# Designing a nanobody against a LuxR family regulator

The target is a LuxR family two-component transcriptional regulator: MRNKEHYALKQRHMSLTPREHEVLTLAISGMLNKQIAAELGVSEITVKVHRRRVMEKMQVRSVAELVRAVERLTNSQPAE

The starting nanobody, numbered sequentially along its chain, is: EVQLVESGGGLVQAGGSLRLSCVASGISISNSVLAWYRQPPGNERDWVATIGIRNTHYADSVKGRFTVSRDNAKNTLYLQMNSLEPEDTATYYCWDVTKLIWGQGTLVTVSS

Here is the predicted structure of the unmutated complex.
Amino acid sequence: MRNKEHYALKQRHMSLTPREHEVLTLAISGMLNKQIAAELGVSEITVKVHRRRVMEKMQVRSVAELVRAVERLTNSQPAE
Amino acid sequence: EVQLVESGGGLVQAGGSLRLSCVASGISISNSVLAWYRQPPGNERDWVATIGIRNTHYADSVKGRFTVSRDNAKNTLYLQMNSLEPEDTATYYCWDVTKLIWGQGTLVTVSS
């Protein structure tokens, strides 16, 4: 990933609210909306709203894209 | 230095068991969402299991055979793998999802 694309991605990630960060973390860990709802103690509808906002802010269309975007954030620094 | 180090991989016959460990250093895994992923040879990483805030979760392909657990005092994540099949052959990675830190992987080879 080029440096300017990395900075844009980092800014999008930093724009998430704390609850949106929690939903992002649980979604990329493999959980479905029902499982995320149980983990956070909220309704499945609430999870869907937050997940939609995460997708919008991160400018991705799927969890698979979200995982790849987050991996690019962690791989932006020198490995090893 | 912050790192996660997996161990416990090796060669095992189908039907056998292995227990993988993932020891964290430089960070605490307490209160983190932790996951196991695996990468079969020549393929992408696949989700295996997750320790969430309150519950554990498993991919359908490993449900009933694998158990994930955490020992906060030892700063260690475990994956107990039973009834192993050749399809379970992969490099297994632990991931602190909350802190976005991957381990280096441990190879599990299941022979028929």

All structures and binding changes here are computed predictions, not experimental observations.

## Contacts across the three CDR loops

Round 1 makes the substitution I53M in the binder's CDR2, where Ile53 hydrogen-bonds through its backbone to target Glu39. Predicted affinity is essentially unchanged, and the starting sequence remains the working design. Met53 keeps the bond and also touches target Leu26, while binder Arg54 gains a hydrogen bond to the Glu39 backbone. The side chain probably matters little because the main chain makes the key contact.

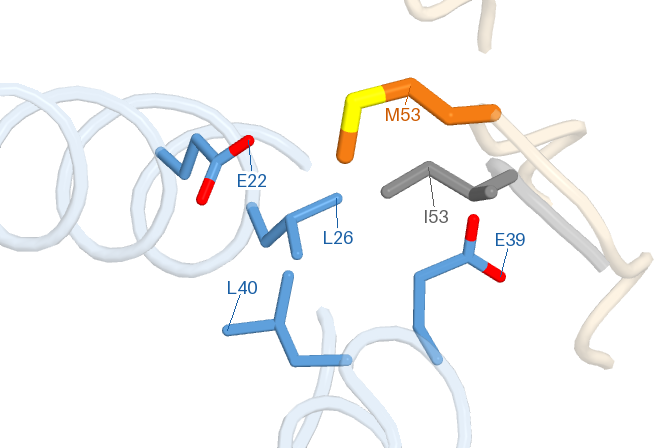
I53M near target Leu26 and Glu39, with the old side chain gray, the new one orange and target residues blue. Each close-up shows one of several predicted models, with close polar atoms joined by dashes; a bond that most other predictions lack is treated as absent in the text.

Round 2 combines V33I, T50A, V97S and T98S. In CDR1, Val33 rests against target Thr25 and Leu26; in CDR2, Thr50 touches target Ser29 and hydrogen-bonds to its backbone. In CDR3, Val97 contacts target Thr25, Ile28 and Ser29, and Thr98 only grazes Thr25. The variant is predicted to bind worse and is dropped. It has no reliable pose, though losing a hydroxyl at 50 and nonpolar surface at 97 could both contribute.

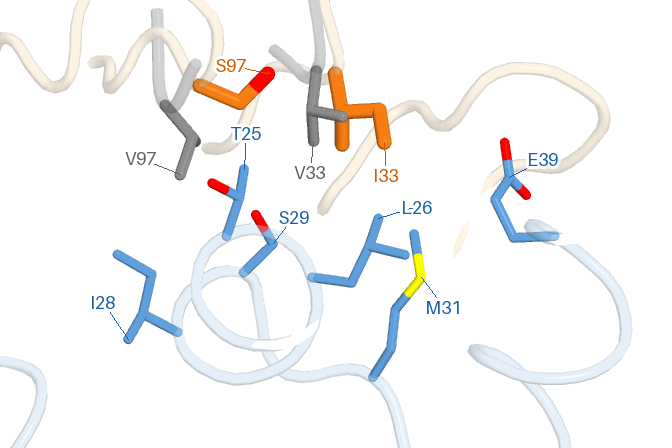
V33I and V97S near target Thr25, Leu26, Ile28 and Ser29.

Round 3 tries T50H, G52K, H57D and L100E. Thr50 bonds to target Ser29, Gly52 skims target Met31 and Glu39, and His57 lies against target Met31 and Gln35, hydrogen-bonding to Gln35 and Glu39. Leu100, in CDR3, contacts target Val70 and Thr74. The calculation disfavors the set and cannot place it with confidence. Asp57 might repel the acidic Glu39, but its role is not isolated.

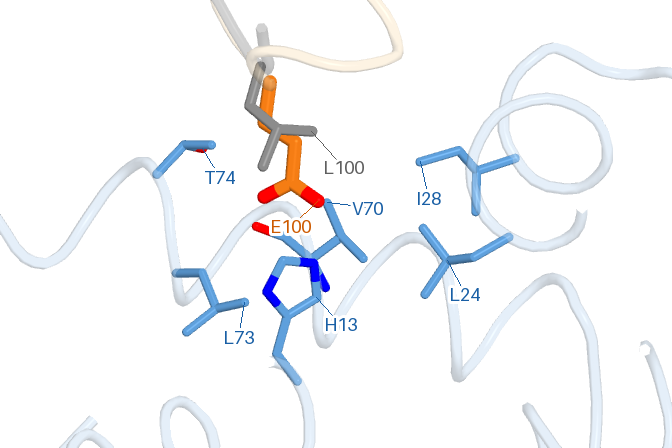
L100E near target Val70 and Thr74, with the variant laid onto the earlier design's pose.

Round 4 introduces V33P, I53L, H57T and T98I. Together, the old residues touch target Thr25 and Leu26, bond to Glu39 and cover Met31 and Gln35. The predicted effect is negative, so the working design stands. No dependable pose emerges. Proline may distort CDR1, or threonine may be too short to replace His57.

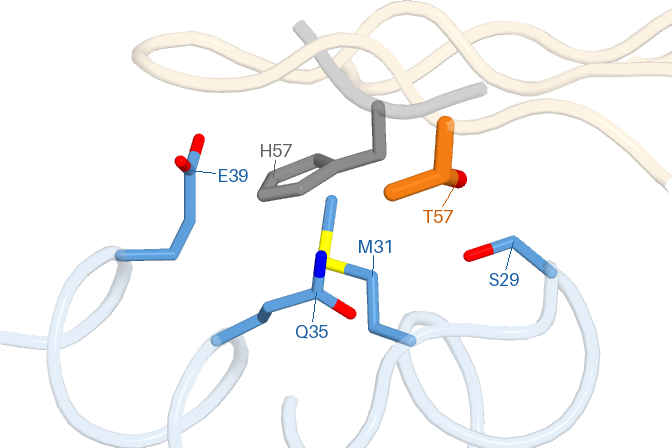
H57T near target Met31, Gln35 and Glu39.

Round 5 tests L100K, replacing the leucine that leans on target Val70 and Thr74. The predicted effect is neutral, and Leu100 stays. Lysine touches the same residues, probably using its hydrocarbon stem much as leucine uses its branched side chain.

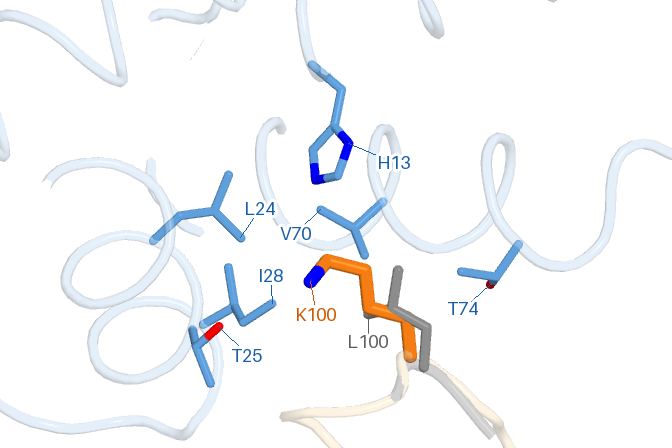
L100K near target Val70 and Thr74.

In round 6, N55G removes the side chain of a CDR2 residue whose backbone bonds to target Glu39. Predicted affinity holds level, and the substitution is not kept. Gly55 makes only glancing contact with Glu39, so the lost bond seems to count for little in this setting.

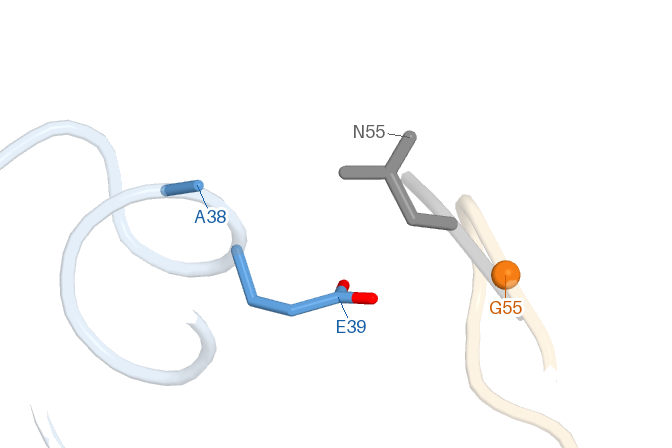
N55G near target Ala38 and Glu39.

## CDR2 and the target surface from Ser29 to Glu39

Round 7 makes T50S, removing a methyl group from the residue that touches target Ser29 and bonds to its backbone. Predicted affinity increases greatly, and this becomes the working design. Ser50 preserves both interactions, and binder Glu44, in the framework, gains a salt bridge to target Arg68. Perhaps the smaller side chain lets the nanobody settle more closely while its hydroxyl maintains the bond.

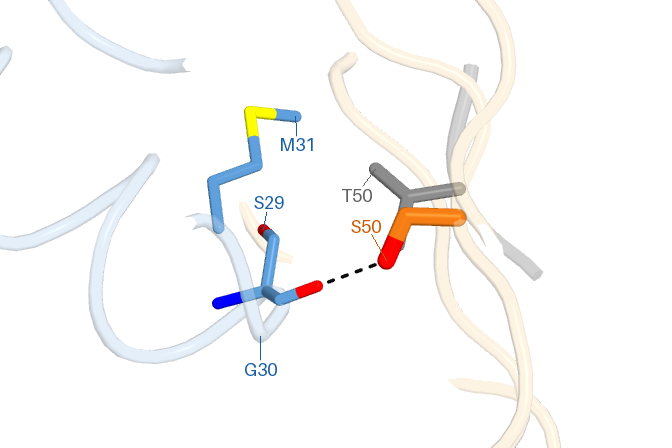
T50S near target Ser29, Gly30 and Met31.

Round 8 tests H57Y. In the working design, His57 contacts target Met31 and Gln35 and hydrogen-bonds to Glu39. The variant is predicted to bind about as well and is not adopted. Tyr57 retains these contacts and also lies against Glu39, while binder Glu44 presses closer to target Arg68. Either polar aromatic ring appears able to do this job.

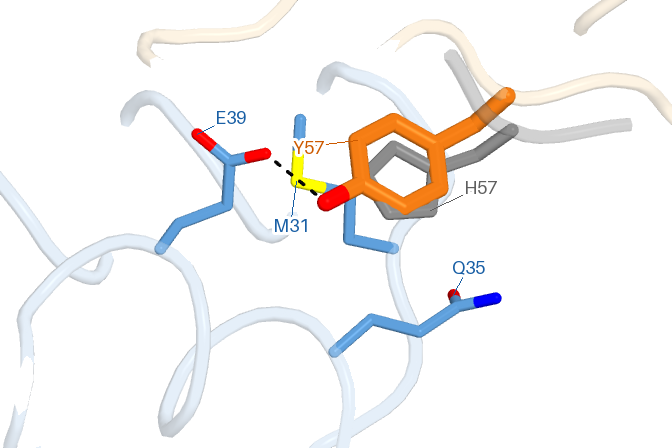
H57Y near target Met31, Gln35 and Glu39.

Round 9 returns to N55G, now alongside Ser50, with Asn55 still bonding through its backbone to target Glu39. The predicted effect is negative, so Asn55 stays. Gly55 keeps the backbone bond, but binder His57 switches its hydrogen bond from target Glu39 to Gln35, and binder Val97 gains contact with target Ser29. Glycine may loosen the loop enough to shift His57. Comparison with round 6 shows that a substitution's effect can depend on the surrounding sequence.

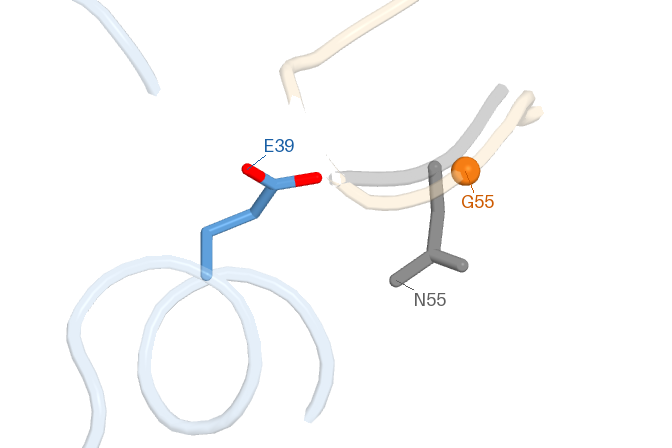
N55G beside target Glu39.

Round 10 combines S50T, R54G, N55G and H57Y. Ser50 bonds to target Ser29, Arg54 to target Ala38 and Glu39, and Asn55 and His57 also to Glu39. The calculation disfavors this variant, and it is discarded.

The nanobody adopts a different pose. Thr50 now bonds to target Thr25, Gly54 just brushes target Glu22, and Gly55 has no lasting contact. Tyr57 bonds to Glu22 and rests on target Leu26, Glu39 and Leu40. Adjacent glycines may make CDR2 too flexible, although this variant also undoes the favorable T50S.

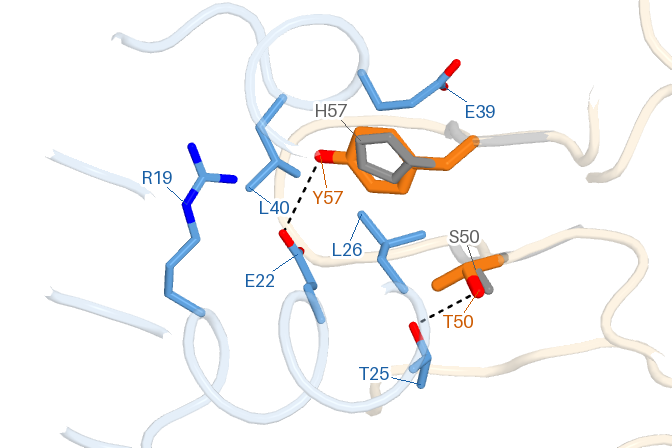
H57Y and S50T near target Glu22, Thr25, Leu26 and Glu39, with the old binder laid onto the new pose.

Round 11 tries G52S, N55K, W95Y and T98V. Gly52 and Thr98 hardly reach the target, Asn55 bonds to target Glu39, and Trp95 in CDR3 covers target Ile28, Val67 and Val70. Predicted affinity decreases sharply, and the set is dropped. With no trustworthy pose, the cause is uncertain. Tyrosine may cover that hydrophobic patch less fully, or position 52 may lack room for a side chain.

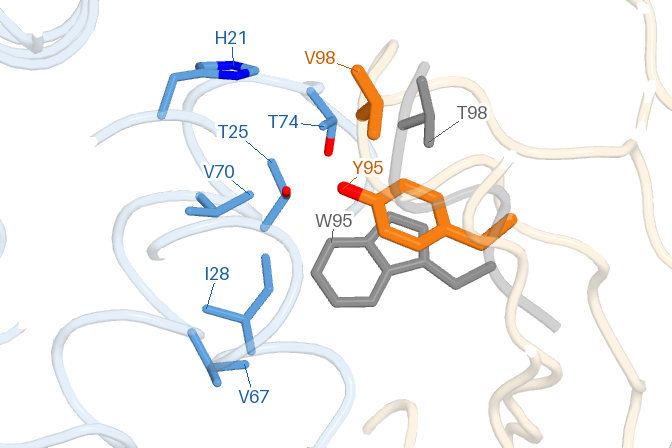
W95Y and T98V near target Thr25, Ile28, Val67 and Val70.

Round 12 makes I53M, R54K, N55G and H57Y. All the old residues hydrogen-bond to target Glu39; Arg54 also bonds to the backbone of target Ala38, and His57 touches target Met31 and Gln35. The calculation favors the combination, which becomes the working design.

Met53, Lys54 and Gly55 keep the backbone bonds to Glu39. Lys54 gives up the Ala38 bond and lies along Glu39, while Tyr57 bonds to Glu39 and covers Met31, Gln35 and Glu39. I53M, N55G and H57Y did not help singly, but R54K was never tested alone, so the gain could come from lysine or from the residues fitting together.

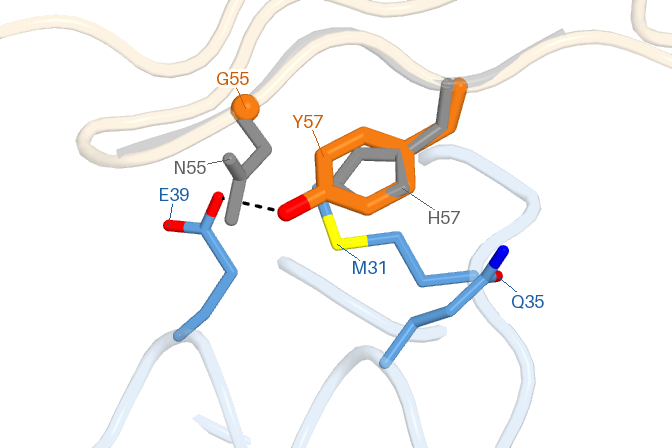
H57Y and N55G near target Met31, Gln35 and Glu39.

Round 13 introduces V33S, G52H, K54R and W95F. Val33 contacts target Thr25 and Leu26, Gly52 skims target Met31 and Glu39, Lys54 sits against Glu39, and Trp95 spans target Ile28, Val67 and Val70. The variant is predicted to bind much worse and is set aside. Its placement is unresolved. Reduced nonpolar surface at 33 and 95 and crowding at 52 are plausible causes, as rounds 11 and 13 both replace Gly52 and Trp95.

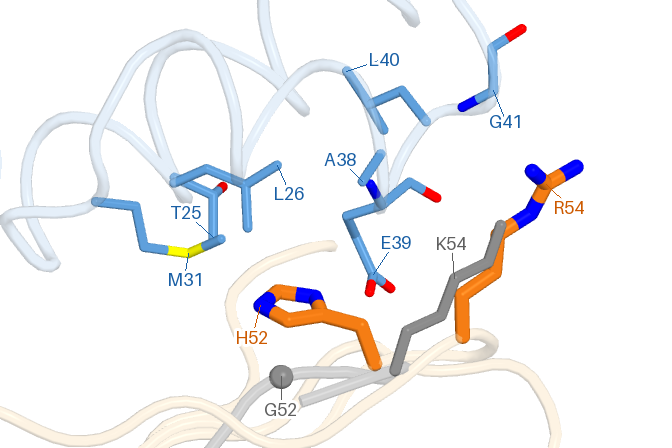
K54R and G52H near target Met31, Ala38 and Glu39.

## CDR3 and the tip of CDR2

Round 14 tests L100N, exchanging the leucine against target Val70 and Thr74 for a small amide. The predicted effect is positive, and Asn100 joins the working design. It still touches Thr74 and now hydrogen-bonds to the backbone of Val70. The amide probably donates to a carbonyl of this helix, something leucine's side chain cannot do.

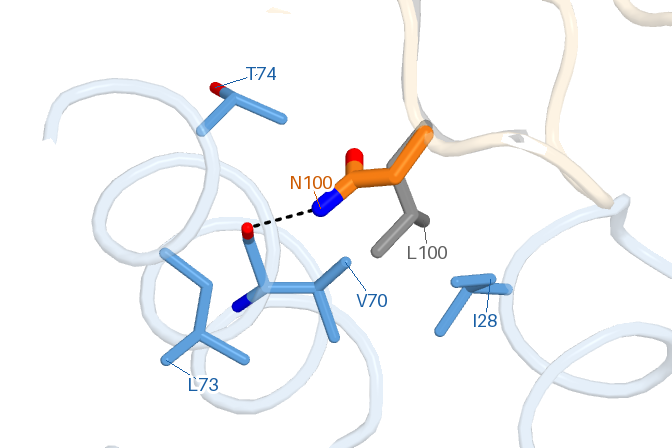
L100N near target Val70, Leu73 and Thr74.

Round 15 makes V97P, where valine nestles against target Thr25 and Ile28. Predicted affinity decreases steeply, so Val97 stays. Proline touches the same residues, but binder Val33 loses contact with Thr25. That small change hardly explains so large a penalty; proline's rigid ring and missing backbone NH may strain CDR3.

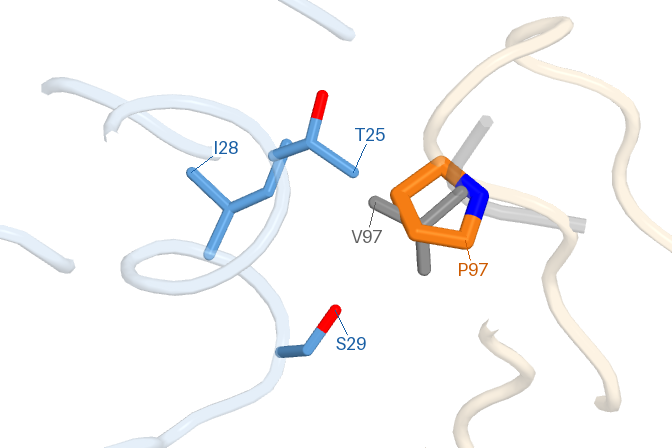
V97P near target Thr25, Ile28 and Ser29.

In round 16, N100Q lengthens the amide that bonds to target Val70 and touches Thr74. The variant is predicted to bind worse, and Asn100 is retained. Gln100 contacts both residues without the hydrogen bond. Binder Tyr37 also loses contact with target Val67, and binder Trp95 with Val70. The extra methylene probably misplaces the amide and nudges the surfaces apart.

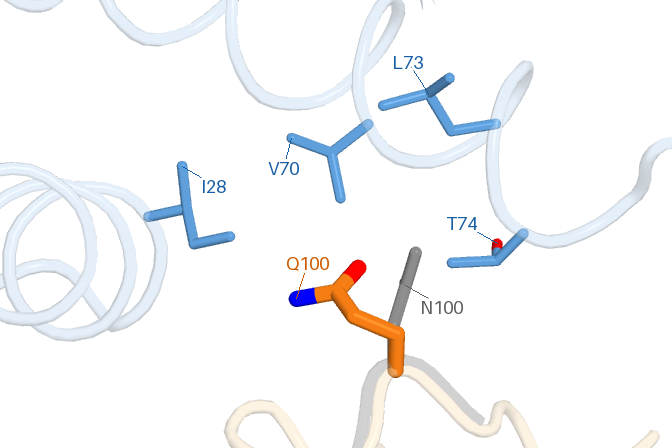
N100Q near target Val70, Leu73 and Thr74.

Round 17 tries M53K at a position that holds target Glu39 through its backbone. Predicted affinity barely moves, and Met53 stays. Lys53 makes the same bond but no salt bridge, suggesting that its charge is poorly placed to use the glutamate.

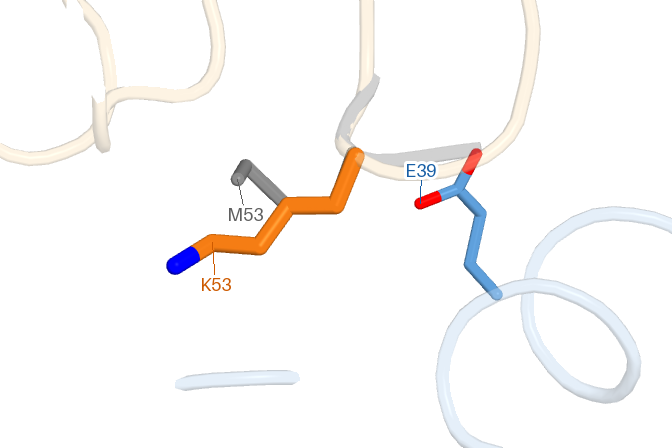
M53K beside target Glu39.

Round 18 tests M53N at the same backbone contact with target Glu39. The calculation shows no clear preference, so the working design is unchanged. Asn53 keeps the bond, and binder Asn100 gains one to target Thr74. Isoleucine, methionine, lysine and asparagine all seem acceptable here, as expected for a main-chain interaction.

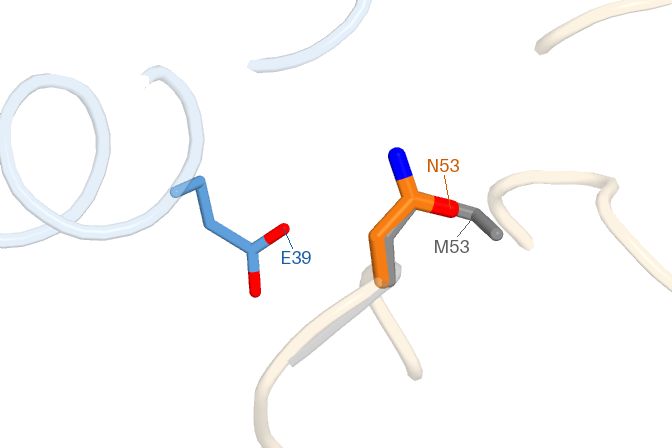
M53N beside target Glu39.

Round 19 makes N100D, replacing the amide that bonds to the backbone of target Val70 and touches Thr74 with a carboxylate. The predicted effect is strongly negative, and the substitution is dropped. Asp100 bonds to Thr74 but loses the Val70 bond. Although similar in shape to asparagine, charged aspartate cannot donate to a carbonyl and is probably costly to shield from water here.

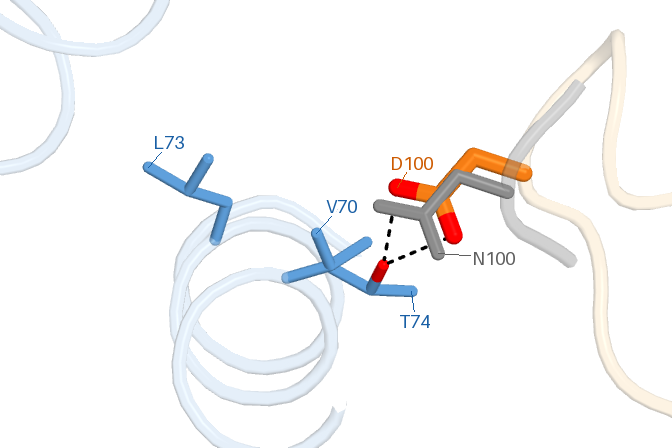
N100D near target Val70, Leu73 and Thr74.

## What the target wants from a binder

The best design comes from round 14. It carries T50S, I53M, R54K, N55G, H57Y and L100N, and is predicted to bind far better than the start, with a confidently modelled interface.

Its sequence is: EVQLVESGGGLVQAGGSLRLSCVASGISISNSVLAWYRQPPGNERDWVASIGMKGTYYADSVKGRFTVSRDNAKNTLYLQMNSLEPEDTATYYCWDVTKNIWGQGTLVTVSS

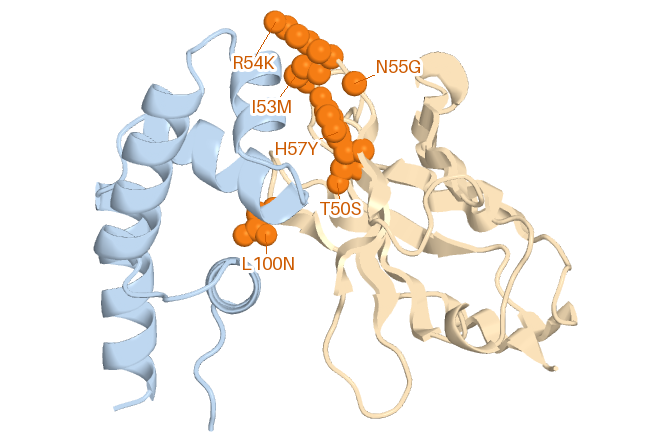
The final complex, with the target pale blue, the binder pale orange and side chains that differ from the start as orange spheres.

The predictions favor nonpolar cover for target Thr25, Leu26, Ile28, Val67 and Val70, supplied by binder Val33, Trp95 and Val97. The framework also contributes, although it was never varied. Binder Tyr37 and Trp47 bond to the backbone of target Ile28 and Ser29, Glu44 and Arg45 form salt bridges with target Arg68 and Glu71, and Trp102 rests on Glu71.

The clearest predicted gains come from short polar side chains that reach the target's backbone: serine at binder position 50 for Ser29, and asparagine at 100 for Val70. Target Glu39 is held by the backbone of binder residues 53 to 55 and a polar aromatic ring at 57. Position 53 is permissive, whereas Gly55 is favored only together with the other CDR2 substitutions of round 12.

The calculations argue against proline at binder position 97 and against aspartate or glutamine in place of Asn100. Replacing Val33, Gly52 or Trp95 also looks risky, though that evidence comes only from combined substitutions.